Engineer: The target is a bacterial flavin reductase family protein.

Target sequence: MFQSIDPKQLQENVFSLIGDQWTLITAGTPDHCNTMTASWGGLGVLWRKPVATIYVRPQRYTYTFLEENPYFTLSFFGPQWKKQLAYCGAVSGREEDKFAACGFHVGAAGQAPYIQEADLVLVCKKRYWNDLNPAHMDEEALSNYQAKDYHRVYIGEITQVLVRQKQIP

Starting minibinder: GSDALKEFLRAKRAGDSDAVVEAYEEFLKELDKNDDFFDDDFNDENAEIFKEALKEFFEEKLEEVLKR

A model of the two together, with the target as the first chain:
């Protein structure tokens, strides 16, 4: 079961949480959603609200769900799920039910879909997007875009932080 | 990205165990080439972790197919 906590109670190092543990970005509605793996992102404060920043290339299936829906979630997992996270990064949900393939169950936080097997879930209301501009990138950053598939940046306000409850005897 | 993984999944849906095995072997060759599996979104360390985790996932799916 999950409990809701204040974002300021998060103790995780953002660089290991996102960059090493990775996240599943889930977008859509609880009845119709898709997910993808990401190891890039950010957590911070903007407009006096806690926010999450995600980067999604336009060819990803989840991009269409992000474009058409007001919410997304970021789900974070223990190390036992790493192979499922790899699968979600390598396979498109266009032809596969990734949730079934991974043994994931979709939960609802209001209108936002999330993955029940996660240890930590950030529920995000999409507030802003912009595409990374190649005219403003240095050479090393540009090397990530030889196909000119610049990431769309989404900034979502974190409206809820869900943490998996420990079993208490 | 991966033609071998697309074929693996197609063959699995079709119940064609021989095609699943062939696709898995092609997938292993693609992994050795450092192909699009660990795409631009991963650094070198994460790419290695990703490749090993992905291999583990599909080995388990292959084993499920071979059990029938």
């Amino acid at each position: 079961m999950f409990q809701s906590i204040d974002p300021k109670q998060l103790q995780e190092n953002v660089f290991s949480l996102i960059g090493d543990q990775w996240t599943l970005i889930t977008a859509g509605t609880p009845d119709h959603c898709n997910t993808m793996t990401a190891s890039w992102g950010g957590l911070g404060v903007l407009w006096r609200k806690p926010v999450a920043t995600i980067y999604v290339r336009p060819q990803r299936y989840t991009y269409t769900f992000l474009e058409e829906n007001p919410y997304f979630t970021l789900s974070f997992f223990g190390p036992q799920w790493k192979k499922q996270l790899a699968y979600c990064g390598a396979v498109s949900g266009r032809e596969e039910d990734k949730f079934a393939a991974c043994g994931f169950h979709v939960g609802a936080a209001g209108q936002a879909p999330y993955i029940q097997e996660a240890d930590l879930v950030l529920v995000c209301k999409k507030r802003y997007w912009n595409d990374l501009n190649p005219a403003h990138m240095d050479e090393e950053a540009l090397s990530n875009y030889q196909a000119k598939d610049y990431h769309r940046v989404y900034i979502g306000e974190i409206t809820q932080v869900l943490v998996r409850q420990k079993q208490i005897p | 990205g991966s033609d071998a993984l697309k074929e693996f999944l197609r063959a699995k849906r079709a119940g064609d165990s021989d095609a699943v095995v062939e696709a898995y072997e092609e997938f292993l060759k693609e992994l050795d080439k450092n192909d699009d599996f660990f795409d631009d979104d991963f650094n070198d360390e994460n790419a290695e972790i990703f490749k090993e985790a992905l291999k583990e996932f599909f080995e388990e799916k292959l084993e499920e197919v071979l059990k029938r």

Analyst: All structures and binding effects here are computed predictions, not experimental findings.

Engineer: Assess whether I49E+E60D damages binding to the target.

Analyst: It doesn't; predicted binding is about the same, so the starting design remains the baseline. Binder position 49, on helix 3, trades packing against target W22 for a salt bridge to target K82. The shorter D60 keeps the bridge to target K83 but no longer packs there. The gains and losses may offset each other.

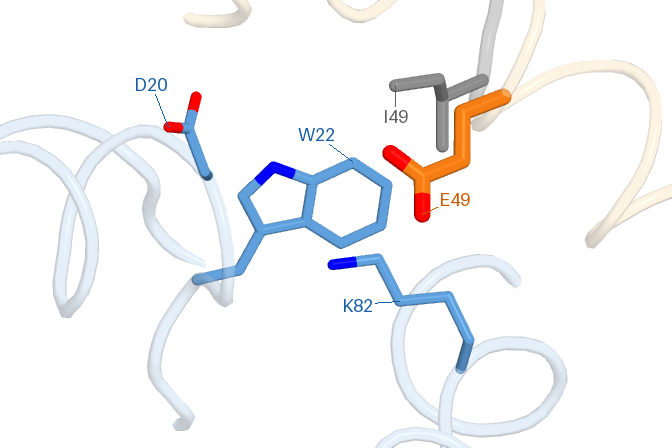
I49E near target D20, W22 and K82, with the old side chain gray, the new one orange and target residues blue. Dashes in these pictures mark polar contacts in a single prediction; the text follows the consensus of the predictions, so the two can differ.

Engineer: What is your best estimate: does L9R+L54A strengthen, weaken or preserve binding?

Analyst: Weakens it greatly, by this estimate. Binder L9, on helix 1, rests against target V91 and E96, while R9 only grazes target E95 and E96. On helix 3, L54 covers target A86 and A90, but alanine hardly reaches A86. Binder R13 also loses its salt bridge to E96. Reduced nonpolar packing is a likely cause, though neither mutation is isolated.

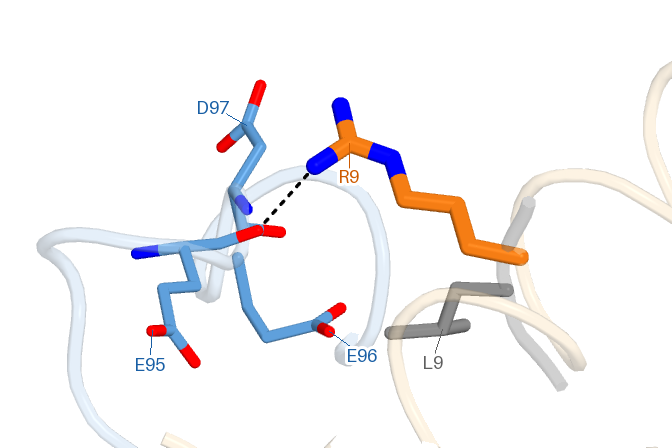
L9R near target E95, E96 and D97, with the old binder laid onto the new pose.

Engineer: In what direction, if any, would L9E+A53R+K61N move binding?

Analyst: Sharply downward, in the prediction. Binder E9 loses target V91 and puts a negative charge beside target E96, which probably repels it. On helix 3, N61 drops the lysine's hydrogen bond to the backbone of target A101. R53 touches target K82 and K83 as alanine does, but brings positive charge to those lysines.

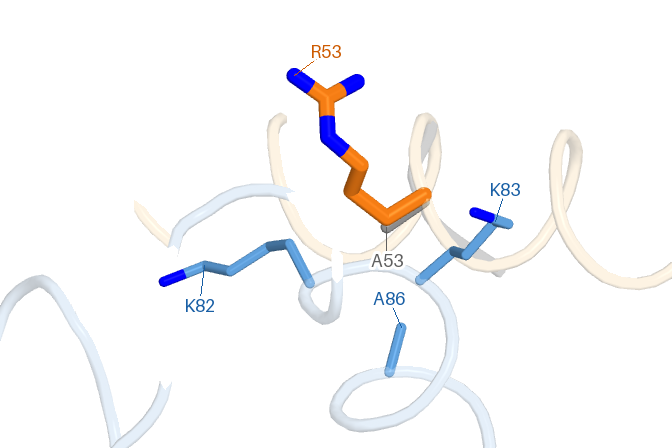
A53R with target K82, K83 and A86.

Engineer: After D39G+N46Y+F57L, how well does this binder bind?

Analyst: Probably far less well, the model predicts. In the binder's loop, G39 loses the salt bridge to target R60, and Y46 exchanges target G19 and W22 for D20. On helix 3, F57 spans target K83, Q84, Y87 and A101, whereas leucine reaches only K83 and Y87. Any of these changes could contribute.

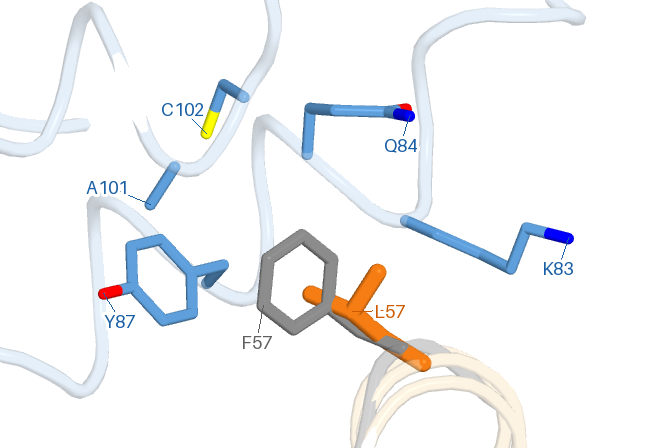
F57L with target K83, Q84, Y87, A101 and C102.

Engineer: Could you say whether K33A+N46R is favourable for binding?

Analyst: No, it is predicted to be unfavourable. Binder position 33, on helix 2, has no lasting target contact either way. Binder N46 hydrogen-bonds to the backbone of target G19 and leans on W22; arginine replaces both with a salt bridge to target D20. The short amide seems the better fit, although K33A could act indirectly.

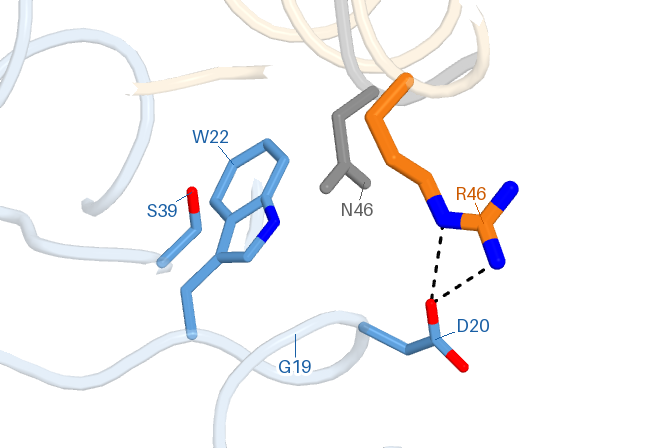
N46R with target G19, D20, W22 and S39.

Engineer: Summarise the binding consequence of the L9Y+F57W+F58Y variant.

Analyst: Greatly reduced predicted binding. Binder Y9 loses target V91, and Y58 only brushes target Y87, where phenylalanine packs. W57 keeps the old partners and adds target C102, but binder K61 loses its backbone bond to target A101. The larger side chains may disturb how the helices sit.

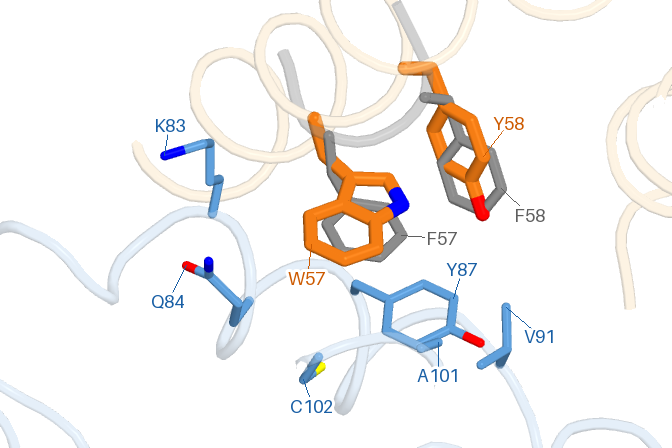
F57W+F58Y with target K83, Q84, Y87, V91, A101 and C102.

Engineer: Assess whether L9R+F42W+F57V damages binding.

Analyst: It does; predicted binding suffers badly. Binder R9 forms salt bridges to target E95 and E96, while binder R13 loses its own. In the loop, W42 adds contact with target T37, but on helix 3 the small V57 gives up target Q84 and A101. The new contacts apparently cannot make up for those lost.

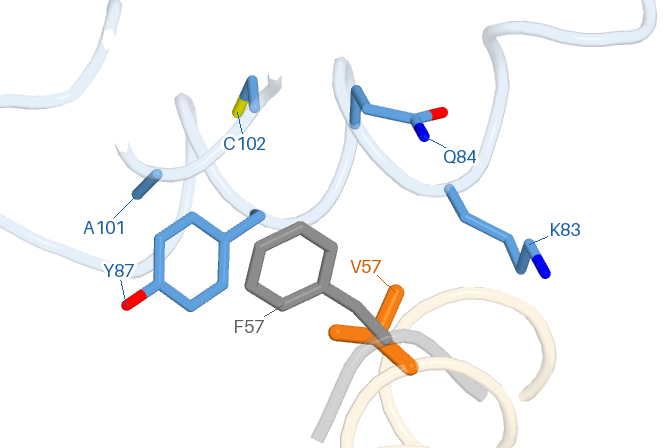
F57V with target K83, Q84, Y87, A101 and C102.

Engineer: By your best estimate, does F38V+F42I strengthen, weaken or preserve binding?

Analyst: Strengthens, by this estimate, and the variant becomes the baseline. Binder position 38 makes no steady contact before or after. I42 keeps target W22 but loses S39. Binder N43 gains a hydrogen bond to target W40, while binder D40 loses its bridge to target R57, and binder N46 and I49 ease off W22. Smaller side chains may let the loop settle differently, but the contacts don't clearly explain the gain.

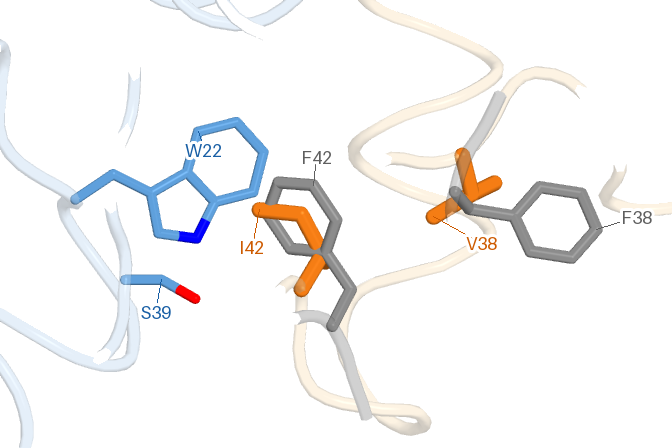
F38V+F42I with target W22 and S39.

Engineer: In what direction, if any, would N46R+F57M move binding?

Analyst: Steeply downward, as modelled. In this baseline, binder N46 hydrogen-bonds to target D20 and the G19 backbone; arginine offers only a salt bridge to D20. Binder N43 also loses its bond to target W40. M57 swaps target A101 for C102, and its flexible chain may fill that site less well than a flat ring.

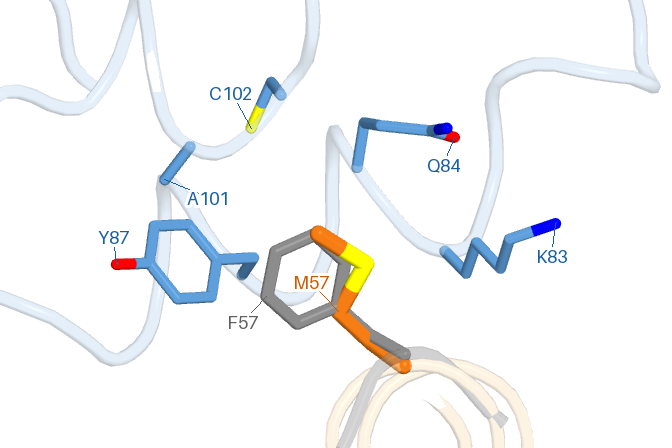
F57M with target K83, Q84, Y87, A101 and C102.

Engineer: After D39P+N46R+F57M, how well does this binder bind?

Analyst: Probably less well than the baseline, by the prediction. Binder R46 and M57 make the same contacts as in the previous variant. P39 gives up the bridge to target R60 and lies against target G89. The drop is smaller with D39P added, suggesting that proline helps in this background and that the D39 bridge is dispensable here.

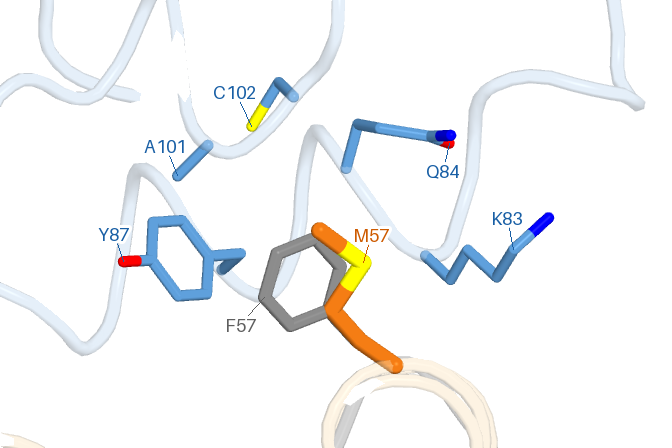
F57M among target K83, Q84, Y87, A101 and C102.

Engineer: Is D39E+I42T a favourable change for binding?

Analyst: Neutral in the prediction, so neither mutation is kept. The longer binder E39 bridges to target R57 as well as R60, but approaches the like-charged target D149. T42 leaves target W22 and hydrogen-bonds to target S39 and the G19 backbone. Polar gains may balance the repulsion and lost packing.

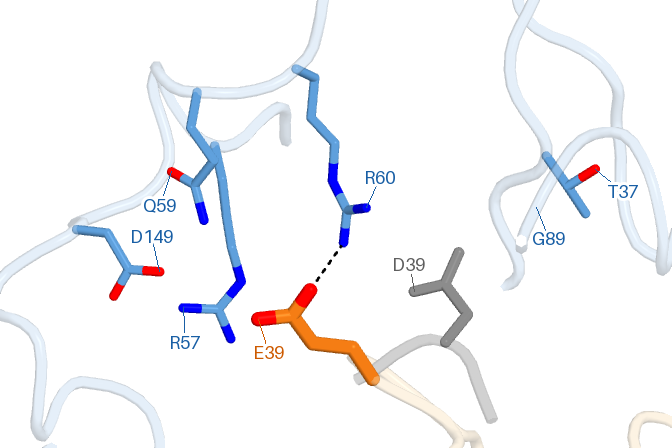
D39E with target residues including R57, R60 and D149.

Engineer: Summarise the binding consequence of the F37W+I42A variant.

Analyst: Much reduced binding is expected. Binder F37, in the loop, skims target A90, and tryptophan there finds no stable partner. A42 touches target W40 instead of W22. Target R57 and H151 also switch from binder D41 to D40. This suggests that the loop shifts to a poorer position, through either mutation or both.

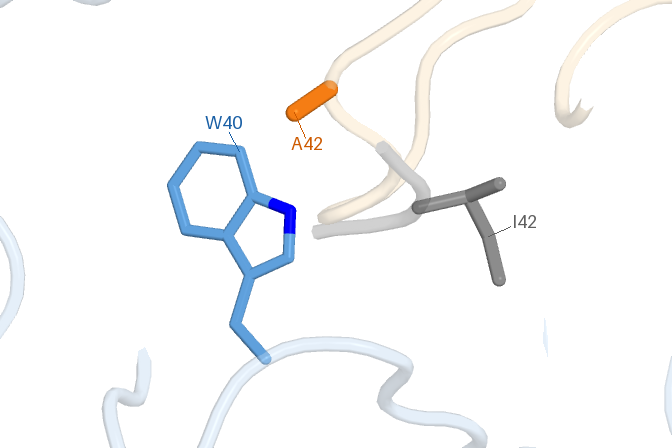
I42A with target W40, the old binder laid onto the new pose.

Engineer: Assess whether E30Q+D40P+D44E damages binding.

Analyst: It doesn't; predicted binding improves, making this the baseline. Binder positions 30, on helix 2, and 44, in the loop, still have no steady target contact. P40 only lightly touches target W40 and R60, but removes a negative charge near target D149. Binder D41 gains a salt bridge to R60 and loses a backbone bond to target S39. Less repulsion and a stiffer loop are plausible reasons, though no mutation is isolated.

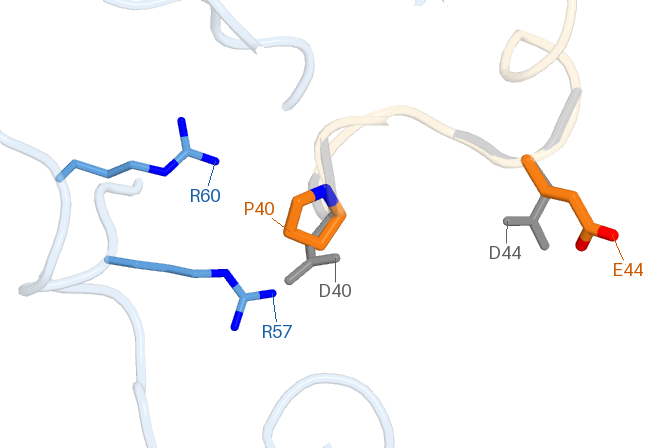
D40P+D44E with target R57 and R60.

Engineer: Would you estimate that R13E+A53V+E60Y strengthens, weakens or preserves binding?

Analyst: Weakens, by this estimate. Reversing the charge at binder position 13 removes its salt bridge to target E96, and binder L9 slips off target V91. V53 adds contact with target A86, while Y60, like the glutamate, scarcely meets target K83. A looser hold by helix 1 may be responsible.

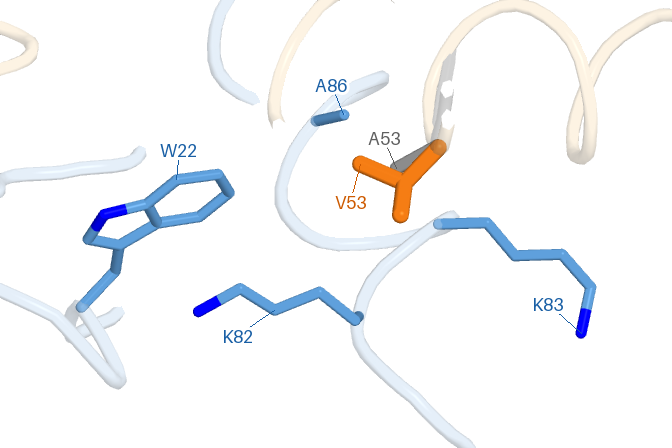
A53V with target W22, K82, K83 and A86.

Engineer: In what direction, if any, would I42L+I49E move binding?

Analyst: Downward, as computed. Binder L42 still rests on target W22, and E49 turns a glancing contact into a salt bridge with target K82. Binder D41 regains its backbone bond to target S39 but loses its bridge to target R60. Leucine's different branching might shift the loop, but the contacts leave the cause uncertain.

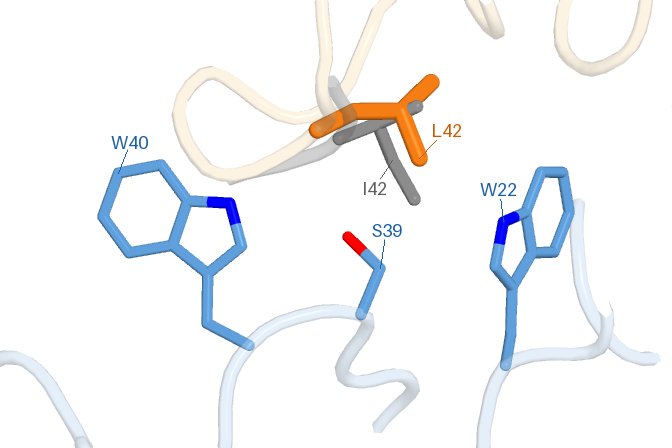
I42L with target W22, S39 and W40.

Engineer: After F50R+A53E, how well does this binder bind?

Analyst: Probably much less well, according to the model. Binder F50, on helix 3, lies across target W22, A86, G89 and A90. Arginine loses A90 and puts a charge on a largely nonpolar patch, which is probably costly. E53 adds a hydrogen bond to the backbone of target K83, but binder N46 loses its bonds to target G19 and D20.

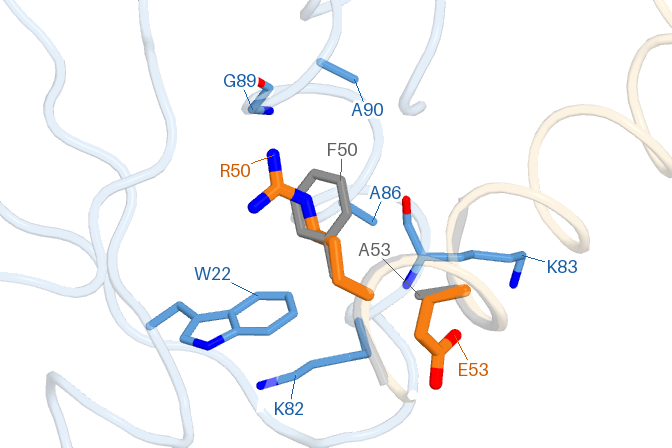
F50R+A53E with target W22, K82, K83, A86, G89 and A90.

Engineer: Which design is best overall?

Analyst: The one carrying E30Q+F38V+D40P+F42I+D44E. It is predicted to bind better than the start, with a confidently modelled interface.

Final sequence: GSDALKEFLRAKRAGDSDAVVEAYEEFLKQLDKNDDFVDPDINEENAEIFKEALKEFFEEKLEEVLKR

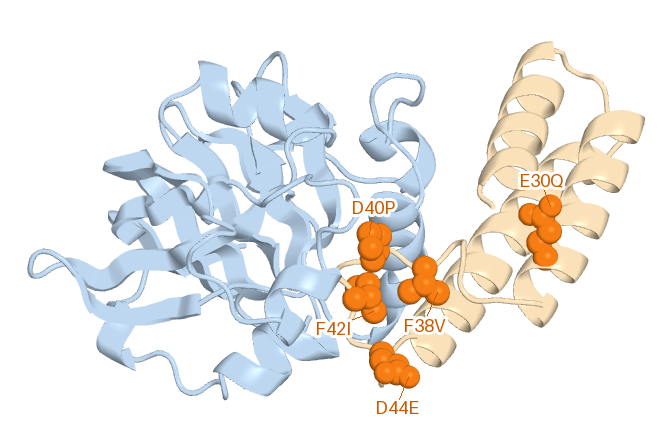
The final complex, with the target pale blue, the binder pale orange and side chains that differ from the start as orange spheres.

Engineer: What does this target want from a binder?

Analyst: The predictions favour a nonpolar face on helix 3: F50 over target W22, A86, G89 and A90, a small A53 beside target K82 and K83, L54 on target A86 and A90, and F57 and F58 against target Y87. Binder K61 adds a hydrogen bond to the target A101 backbone. On helix 1, they favour a nonpolar L9 against target V91 and a positive R13 facing target E96.

In the binder's loop, they favour an acidic D41 for target R57 and R60, a short polar N46 for target G19 and D20, and an uncharged P40 in place of an acid near target D149. I42 suits target W22, though threonine is tolerated alongside D39E.

They disfavour variants that replace binder L9, N46 or F57, shrink position 42 or 54 to alanine, reverse the charge at 13, or put a charge at 50. Because the mutations come in groups, these preferences are inferences, but new salt bridges repeatedly fail to raise predicted binding when existing packing or hydrogen bonds are lost.